The starting design is a 63-residue, three-helix minibinder that rests its first and third helices against its target, a secreted protein. Every structure and binding outcome here is computed, and none is measured.

Target: MQQTEFPFILPQGYLDSEGNTHREGIMRLSTAYDEIAPIRDPRVQKNPGYLVIILLARTIVQLGTLDQINTKIIEGLFSGDLVYLQDFYQRINQNGHSRLRVACPHCDGEFEVETIPVGE

Starting design: SRARELAFLRAFLKFALFFLKRLYAATGKEDTKRAIEEISRALERREYYEGLRAFERYLRANA

On binder helix 1, Phe8, Phe12, Phe15, Phe18, Phe19 and Leu23 form a nonpolar strip against the target's helices, while Arg22 makes a salt bridge with target Glu35. Helix 3 gathers around target Pro48. Each trial changes only the binder and is compared with the working design, the best so far.

What change in predicted affinity results from methionine in place of Phe15?

Prediction: Affinity falls sharply. Midway along helix 1, Phe15 touches target Leu51, Val52, Leu55, Gln86, Tyr89 and Gln90. Methionine loses the leucines and Gln86, suggesting that a slender chain cannot fill the ring's space.

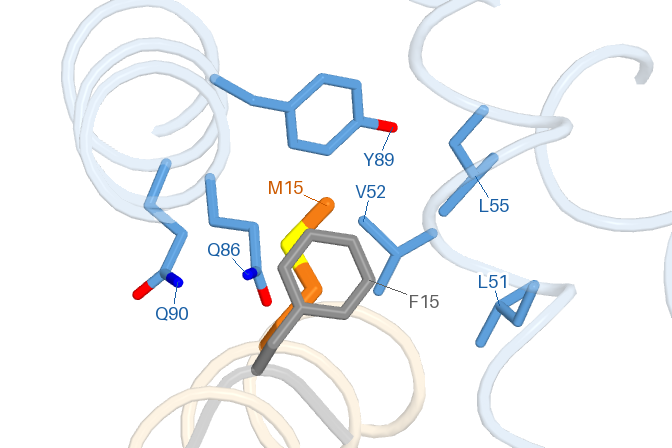
Methionine (orange) in place of Phe15 (gray), with target residues including Leu51, Leu55 and Tyr89 (blue). Dashes in these pictures mark polar contacts in a single prediction; the description keeps to bonds found in a majority of the models.

How would the binder fare with serine in place of Phe15, aspartate in place of Arg22 and lysine in place of Glu37?

Prediction: Likely far worse than the working design. No reliable pose emerges. Serine removes the ring, and aspartate could repel target Glu35, so either may contribute. Binder Glu37, on helix 2, has no stable contact to lose.

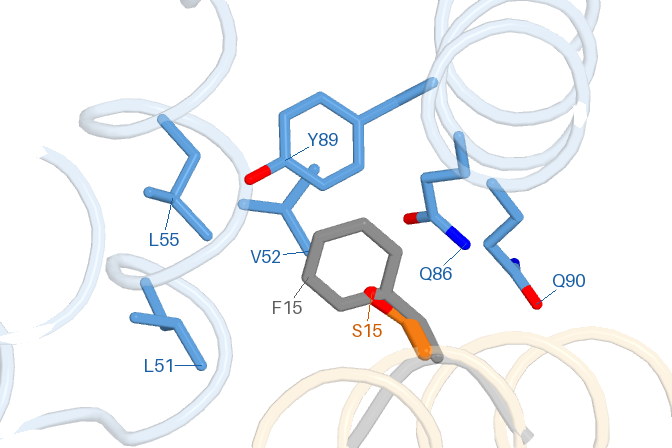
Serine in place of Phe15, overlaid on the earlier pose near target Val52, Leu55 and Tyr89.

Does predicted binding suffer with tryptophan in place of Phe12, serine in place of Phe15 and asparagine in place of Lys33?

Prediction: Yes, severely, and the binder's placement becomes uncertain. In the working design, Phe12 covers target Pro48, Gly49 and Val52, while binder Lys33 has no regular partner. Losing Phe15 is a plausible cause, though tryptophan might also crowd its site.

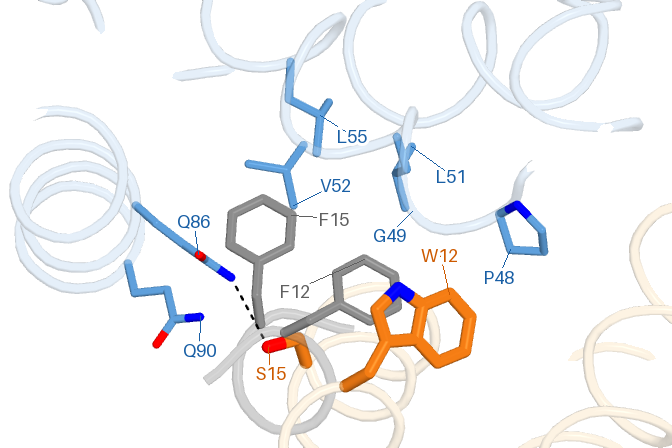
Tryptophan in place of Phe12 and serine in place of Phe15, near target Pro48, Val52 and Leu55.

How does predicted affinity respond to valine in place of Ala11?

Prediction: It rises, and Val11 joins the working design. Alanine only grazes target Gln86, whereas valine reaches from helix 1 to target Val83. The added nonpolar contact probably explains the gain.

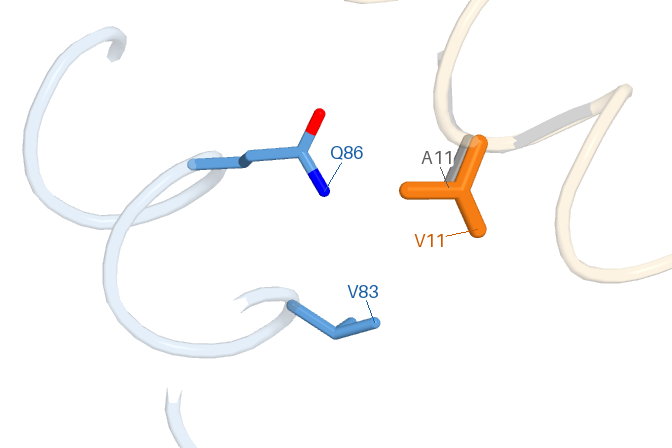
Valine in place of Ala11, beside target Val83 and Gln86.

Were the binder to carry methionine in place of Phe15, phenylalanine in place of Leu23 and histidine in place of Phe55, how would it compare?

Prediction: Likely much worse, with no dependable pose. Besides the Phe15 site, this alters Leu23, which meets target Ile36 and Ile39, and binder Phe55, which meets target Pro48 and Leu51. Met15 is costly alone, so the other replacements cannot be judged.

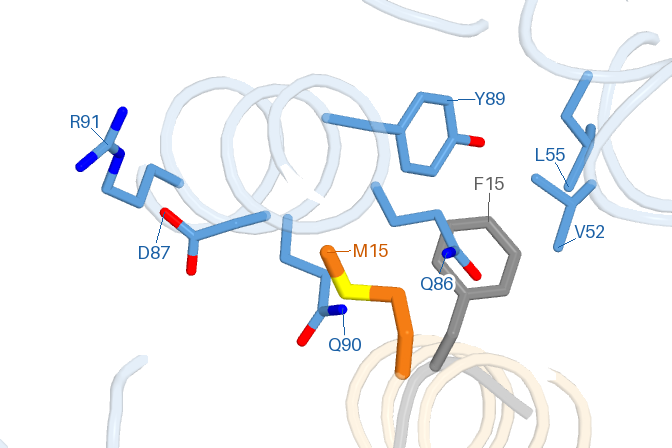
Methionine in place of Phe15, overlaid on the earlier pose near target Val52, Tyr89 and Gln90.

Is modelled binding hurt by isoleucine in place of Phe15, alanine in place of Phe18 and glutamine in place of Leu59?

Prediction: Yes, greatly, and the new contacts are unresolved. Phe18 normally lies against target Tyr89, Gln90 and Asn93, and binder Leu59 against target Val44 and Pro48. Stripping nonpolar surface from both contacting helices may be responsible.

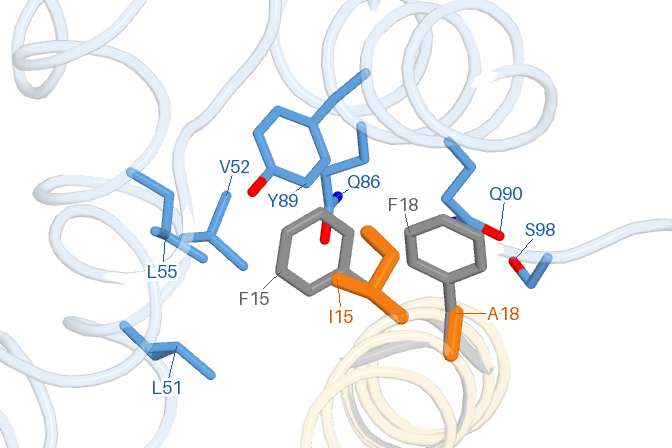
Isoleucine in place of Phe15 and alanine in place of Phe18, overlaid on the earlier pose near target Leu55, Tyr89 and Gln90.

What happens to predicted affinity with isoleucine in place of Leu23, arginine in place of Ala26 and serine in place of Ala63?

Prediction: It rises, and all three are carried forward. Unlike alanine, Arg26 on helix 1 reaches target Ala32 and forms a salt bridge with target Glu35. Ile23 trades leucine's packing against target Ile36 and Ile39 for glancing contacts with target Glu35 and Ile39. The binder's terminal residue stays against target Gln45. The charge pair may help, but no replacement is isolated here.

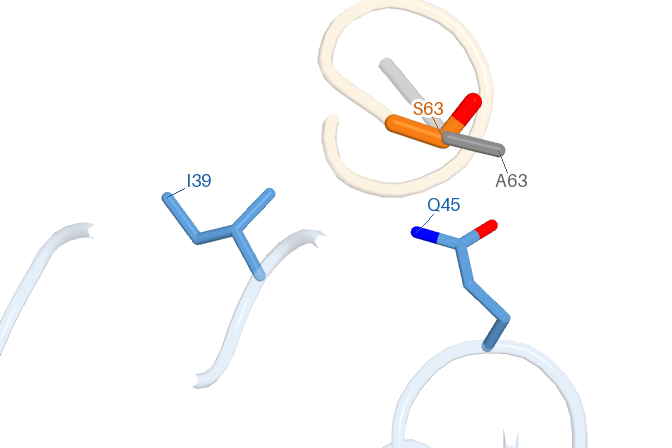
Serine in place of Ala63, with target Ile39 and Gln45.

How would the binder do with alanine in place of Phe19, leucine in place of Lys21 and arginine in place of Leu59?

Prediction: Likely far worse, and it cannot be placed reliably. Alanine may leave a gap where Phe19 meets target Glu35, Ile39, Leu51 and Leu55. Arginine brings charge to the nonpolar patch of target Ile39, Val44 and Pro48. Binder Lys21 has no consistent contact at this stage.

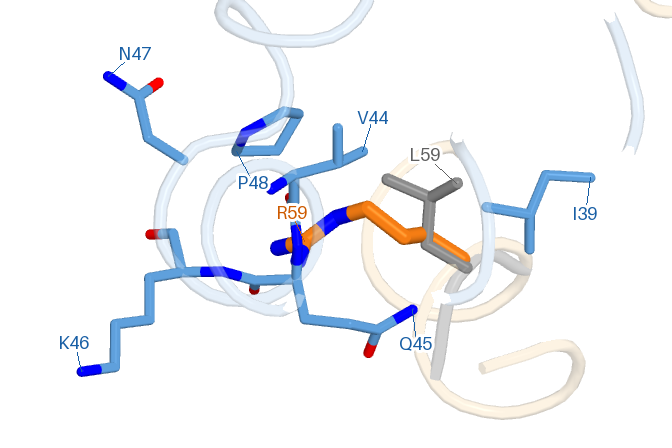
Arginine in place of Leu59, overlaid on the earlier pose near target Ile39, Val44 and Pro48.

Does glycine in place of Phe8 hurt predicted binding?

Prediction: No, it is essentially neutral, and Phe8 stays. Glycine gives up the ring's contact with target Val83, so this early part of helix 1 appears to contribute little.

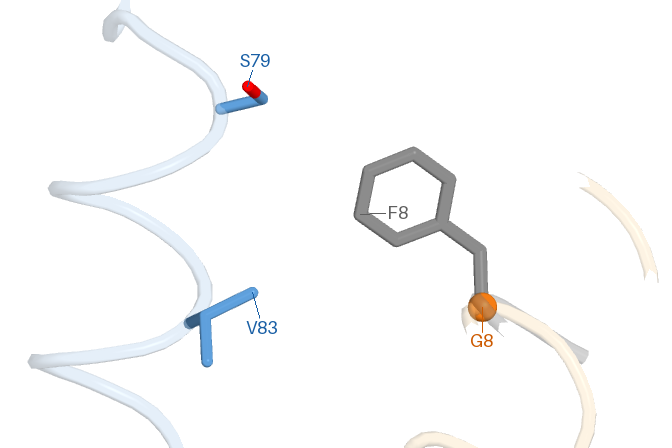
Glycine in place of Phe8, near target Ser79 and Val83.

What change in predicted affinity follows from valine in place of Phe19?

Prediction: Affinity rises, and Val19 enters the working design. Valine keeps target Glu35 and Leu55 but releases target Ile39 and Leu51. Binder Val11 gains contact with target Gln86, and binder Ile23 with target Glu35 and Ile36, although the binder's Arg26 loses its salt bridge. A smaller side chain may let helix 1 settle more snugly.

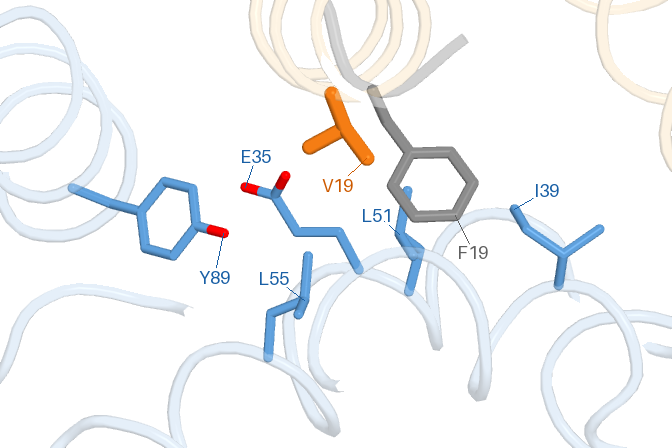
Valine in place of Phe19, among target Glu35, Ile39, Leu51 and Leu55.

Were the binder to carry threonine in place of Lys21, how would it fare?

Prediction: Likely on par with the working design, which keeps Lys21. The lysine now extends from helix 1 to Phe111 and Val113 on a target strand. Threonine loses these contacts, and binder Phe8 leaves target Ser79, while the Arg26 salt bridge returns. These changes may be minor or may cancel.

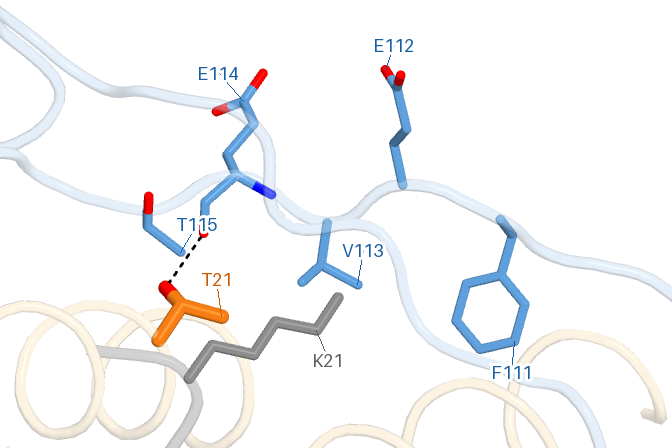
Threonine in place of Lys21, near target Phe111 and Val113.

Does modelled binding suffer with isoleucine in place of Val19, leucine in place of Ile23 and glutamate in place of Arg60?

Prediction: No, it is about the same, and none is kept. Ile19 adds target Tyr89 to valine's contacts, and Leu23 has the same partners as Ile23. Position 60 on helix 3 only brushes target Gln45 either way, which may explain why reversing its charge is tolerated.

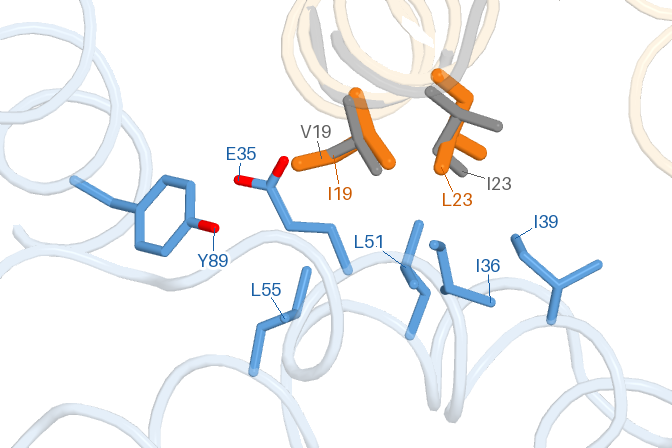
Isoleucine in place of Val19 and leucine in place of Ile23, near target Glu35, Ile36, Ile39 and Tyr89.

How does predicted affinity respond to tyrosine in place of Val19?

Prediction: It falls, so Val19 stays. Tyrosine reaches target Ile39 and Leu51 and hydrogen-bonds to the backbone of target Glu35, and the Arg26 salt bridge returns. However, binder Val11 and Ile23 lose the contacts gained with Val19. A bulky ring here seems to cost its neighbours their fit.

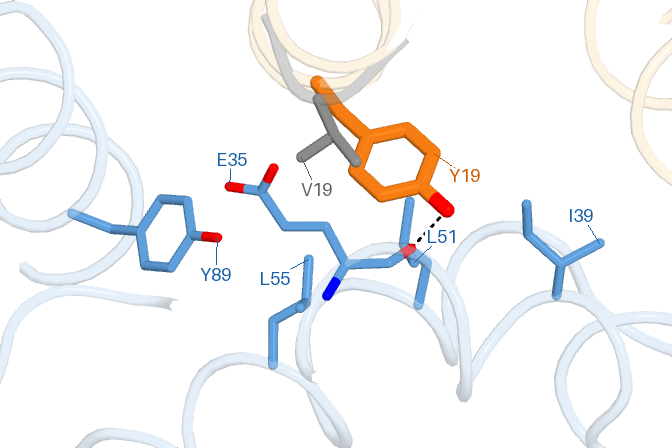
Tyrosine in place of Val19, among target Glu35, Ile39, Leu51 and Leu55.

How would the binder compare with asparagine in place of Arg22?

Prediction: Likely level with the working design, which retains Arg22. Arginine forms salt bridges with target Glu35 and Glu114, and hydrogen bonds with target Ser30 and the backbone of target Asn93. Asparagine touches and hydrogen-bonds to Glu35 alone, but binder Arg26 regains its bridge to that residue, perhaps compensating.

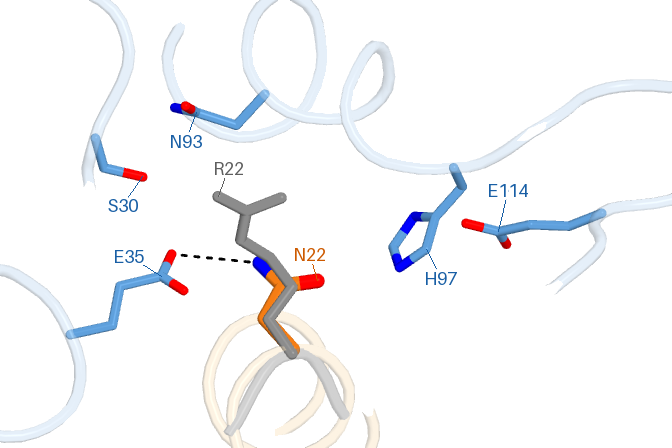
Asparagine in place of Arg22, near target Ser30, Glu35, Asn93 and Glu114.

Is predicted binding hurt by alanine in place of Ser63?

Prediction: No, it hardly changes, and Ser63 remains. Serine rests on target Gln45, whereas alanine only skims target Arg40 and Gln45, and the Arg26 salt bridge reappears. Serine therefore seems unlikely to account for the gain that accompanies its introduction.

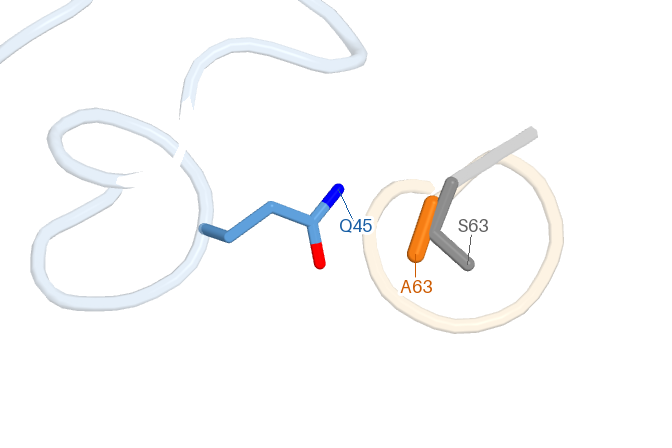
Alanine in place of Ser63, beside target Gln45.

What happens to predicted affinity with methionine in place of Glu56?

Prediction: It holds steady, and Glu56 is retained. Both side chains lean from helix 3 onto target Pro48, suggesting that charge matters little to this contact.

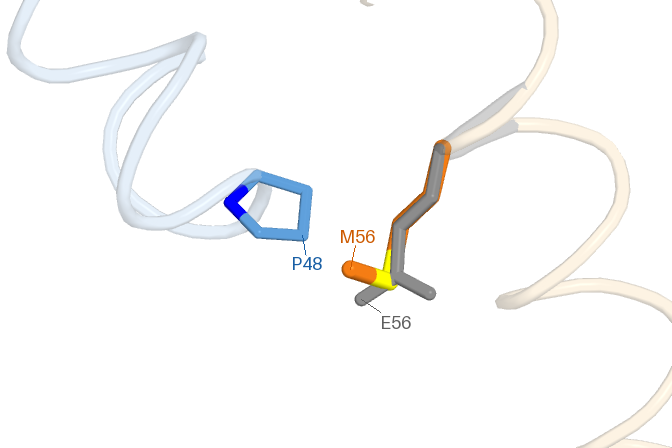
Methionine in place of Glu56, beside target Pro48.

Were the binder to carry tyrosine in place of Phe12, tyrosine in place of Val19 and methionine in place of Glu44, how would it fare?

Prediction: Likely far worse, so none is adopted. Tyr12 and Tyr19 hydrogen-bond to the target backbone at Pro48 and Glu35 respectively, but the binder shifts. Position 44 on helix 2 loses target Cys107, and binder Val11, Phe15 and Ile23 lose target Gln86, Leu51 and Ile36 respectively. Tyr19 is unfavorable alone, and the other two cannot be separated.

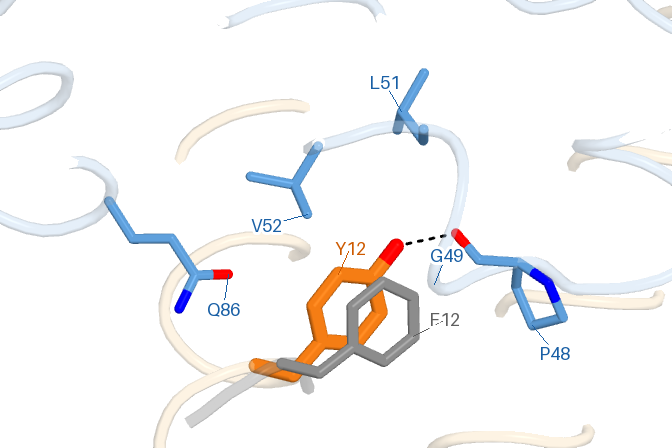
Tyrosine in place of Phe12, near target Pro48, Gly49 and Val52.

The best design overall carries Val11, Val19, Ile23, Arg26 and Ser63. It is predicted to bind far better than the start, with a confidently modelled interface.

Final design: SRARELAFLRVFLKFALFVLKRIYARTGKEDTKRAIEEISRALERREYYEGLRAFERYLRANS

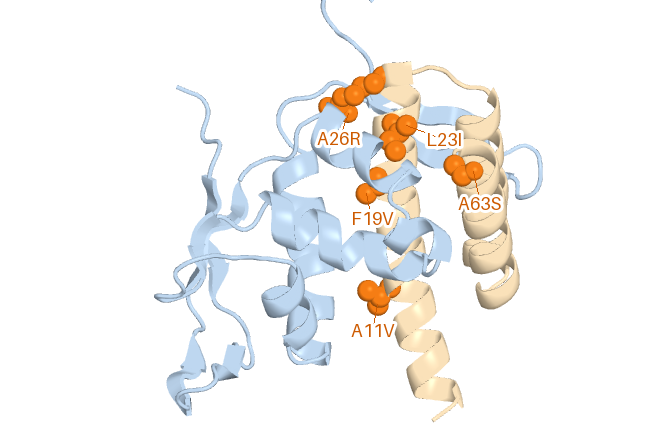
The final complex, with the target pale blue, the binder pale orange and side chains that differ from the start as orange spheres.

Against this target, the predictions favor a nonpolar face on helix 1 built around Phe15, whose ring lies among target Leu51, Val52, Leu55 and Tyr89. Every variant lacking it fares far worse. Flanking it, they favor valine at binder position 11, a medium branched side chain at 19, and isoleucine or leucine at 23. Arginine at 22 or 26 offers target Glu35 a partner, though neither salt bridge appears individually essential.

Binder Phe12, Phe18, Phe55 and Leu59 complete the modelled packing and seem worth keeping nonpolar, although they are only changed in combinations. Positions 8, 21, 56 and 63 look tolerant. The predictions argue against giving up Phe15, placing an aromatic ring at 19, or adding hydrogen bonds at the expense of neighbouring packing.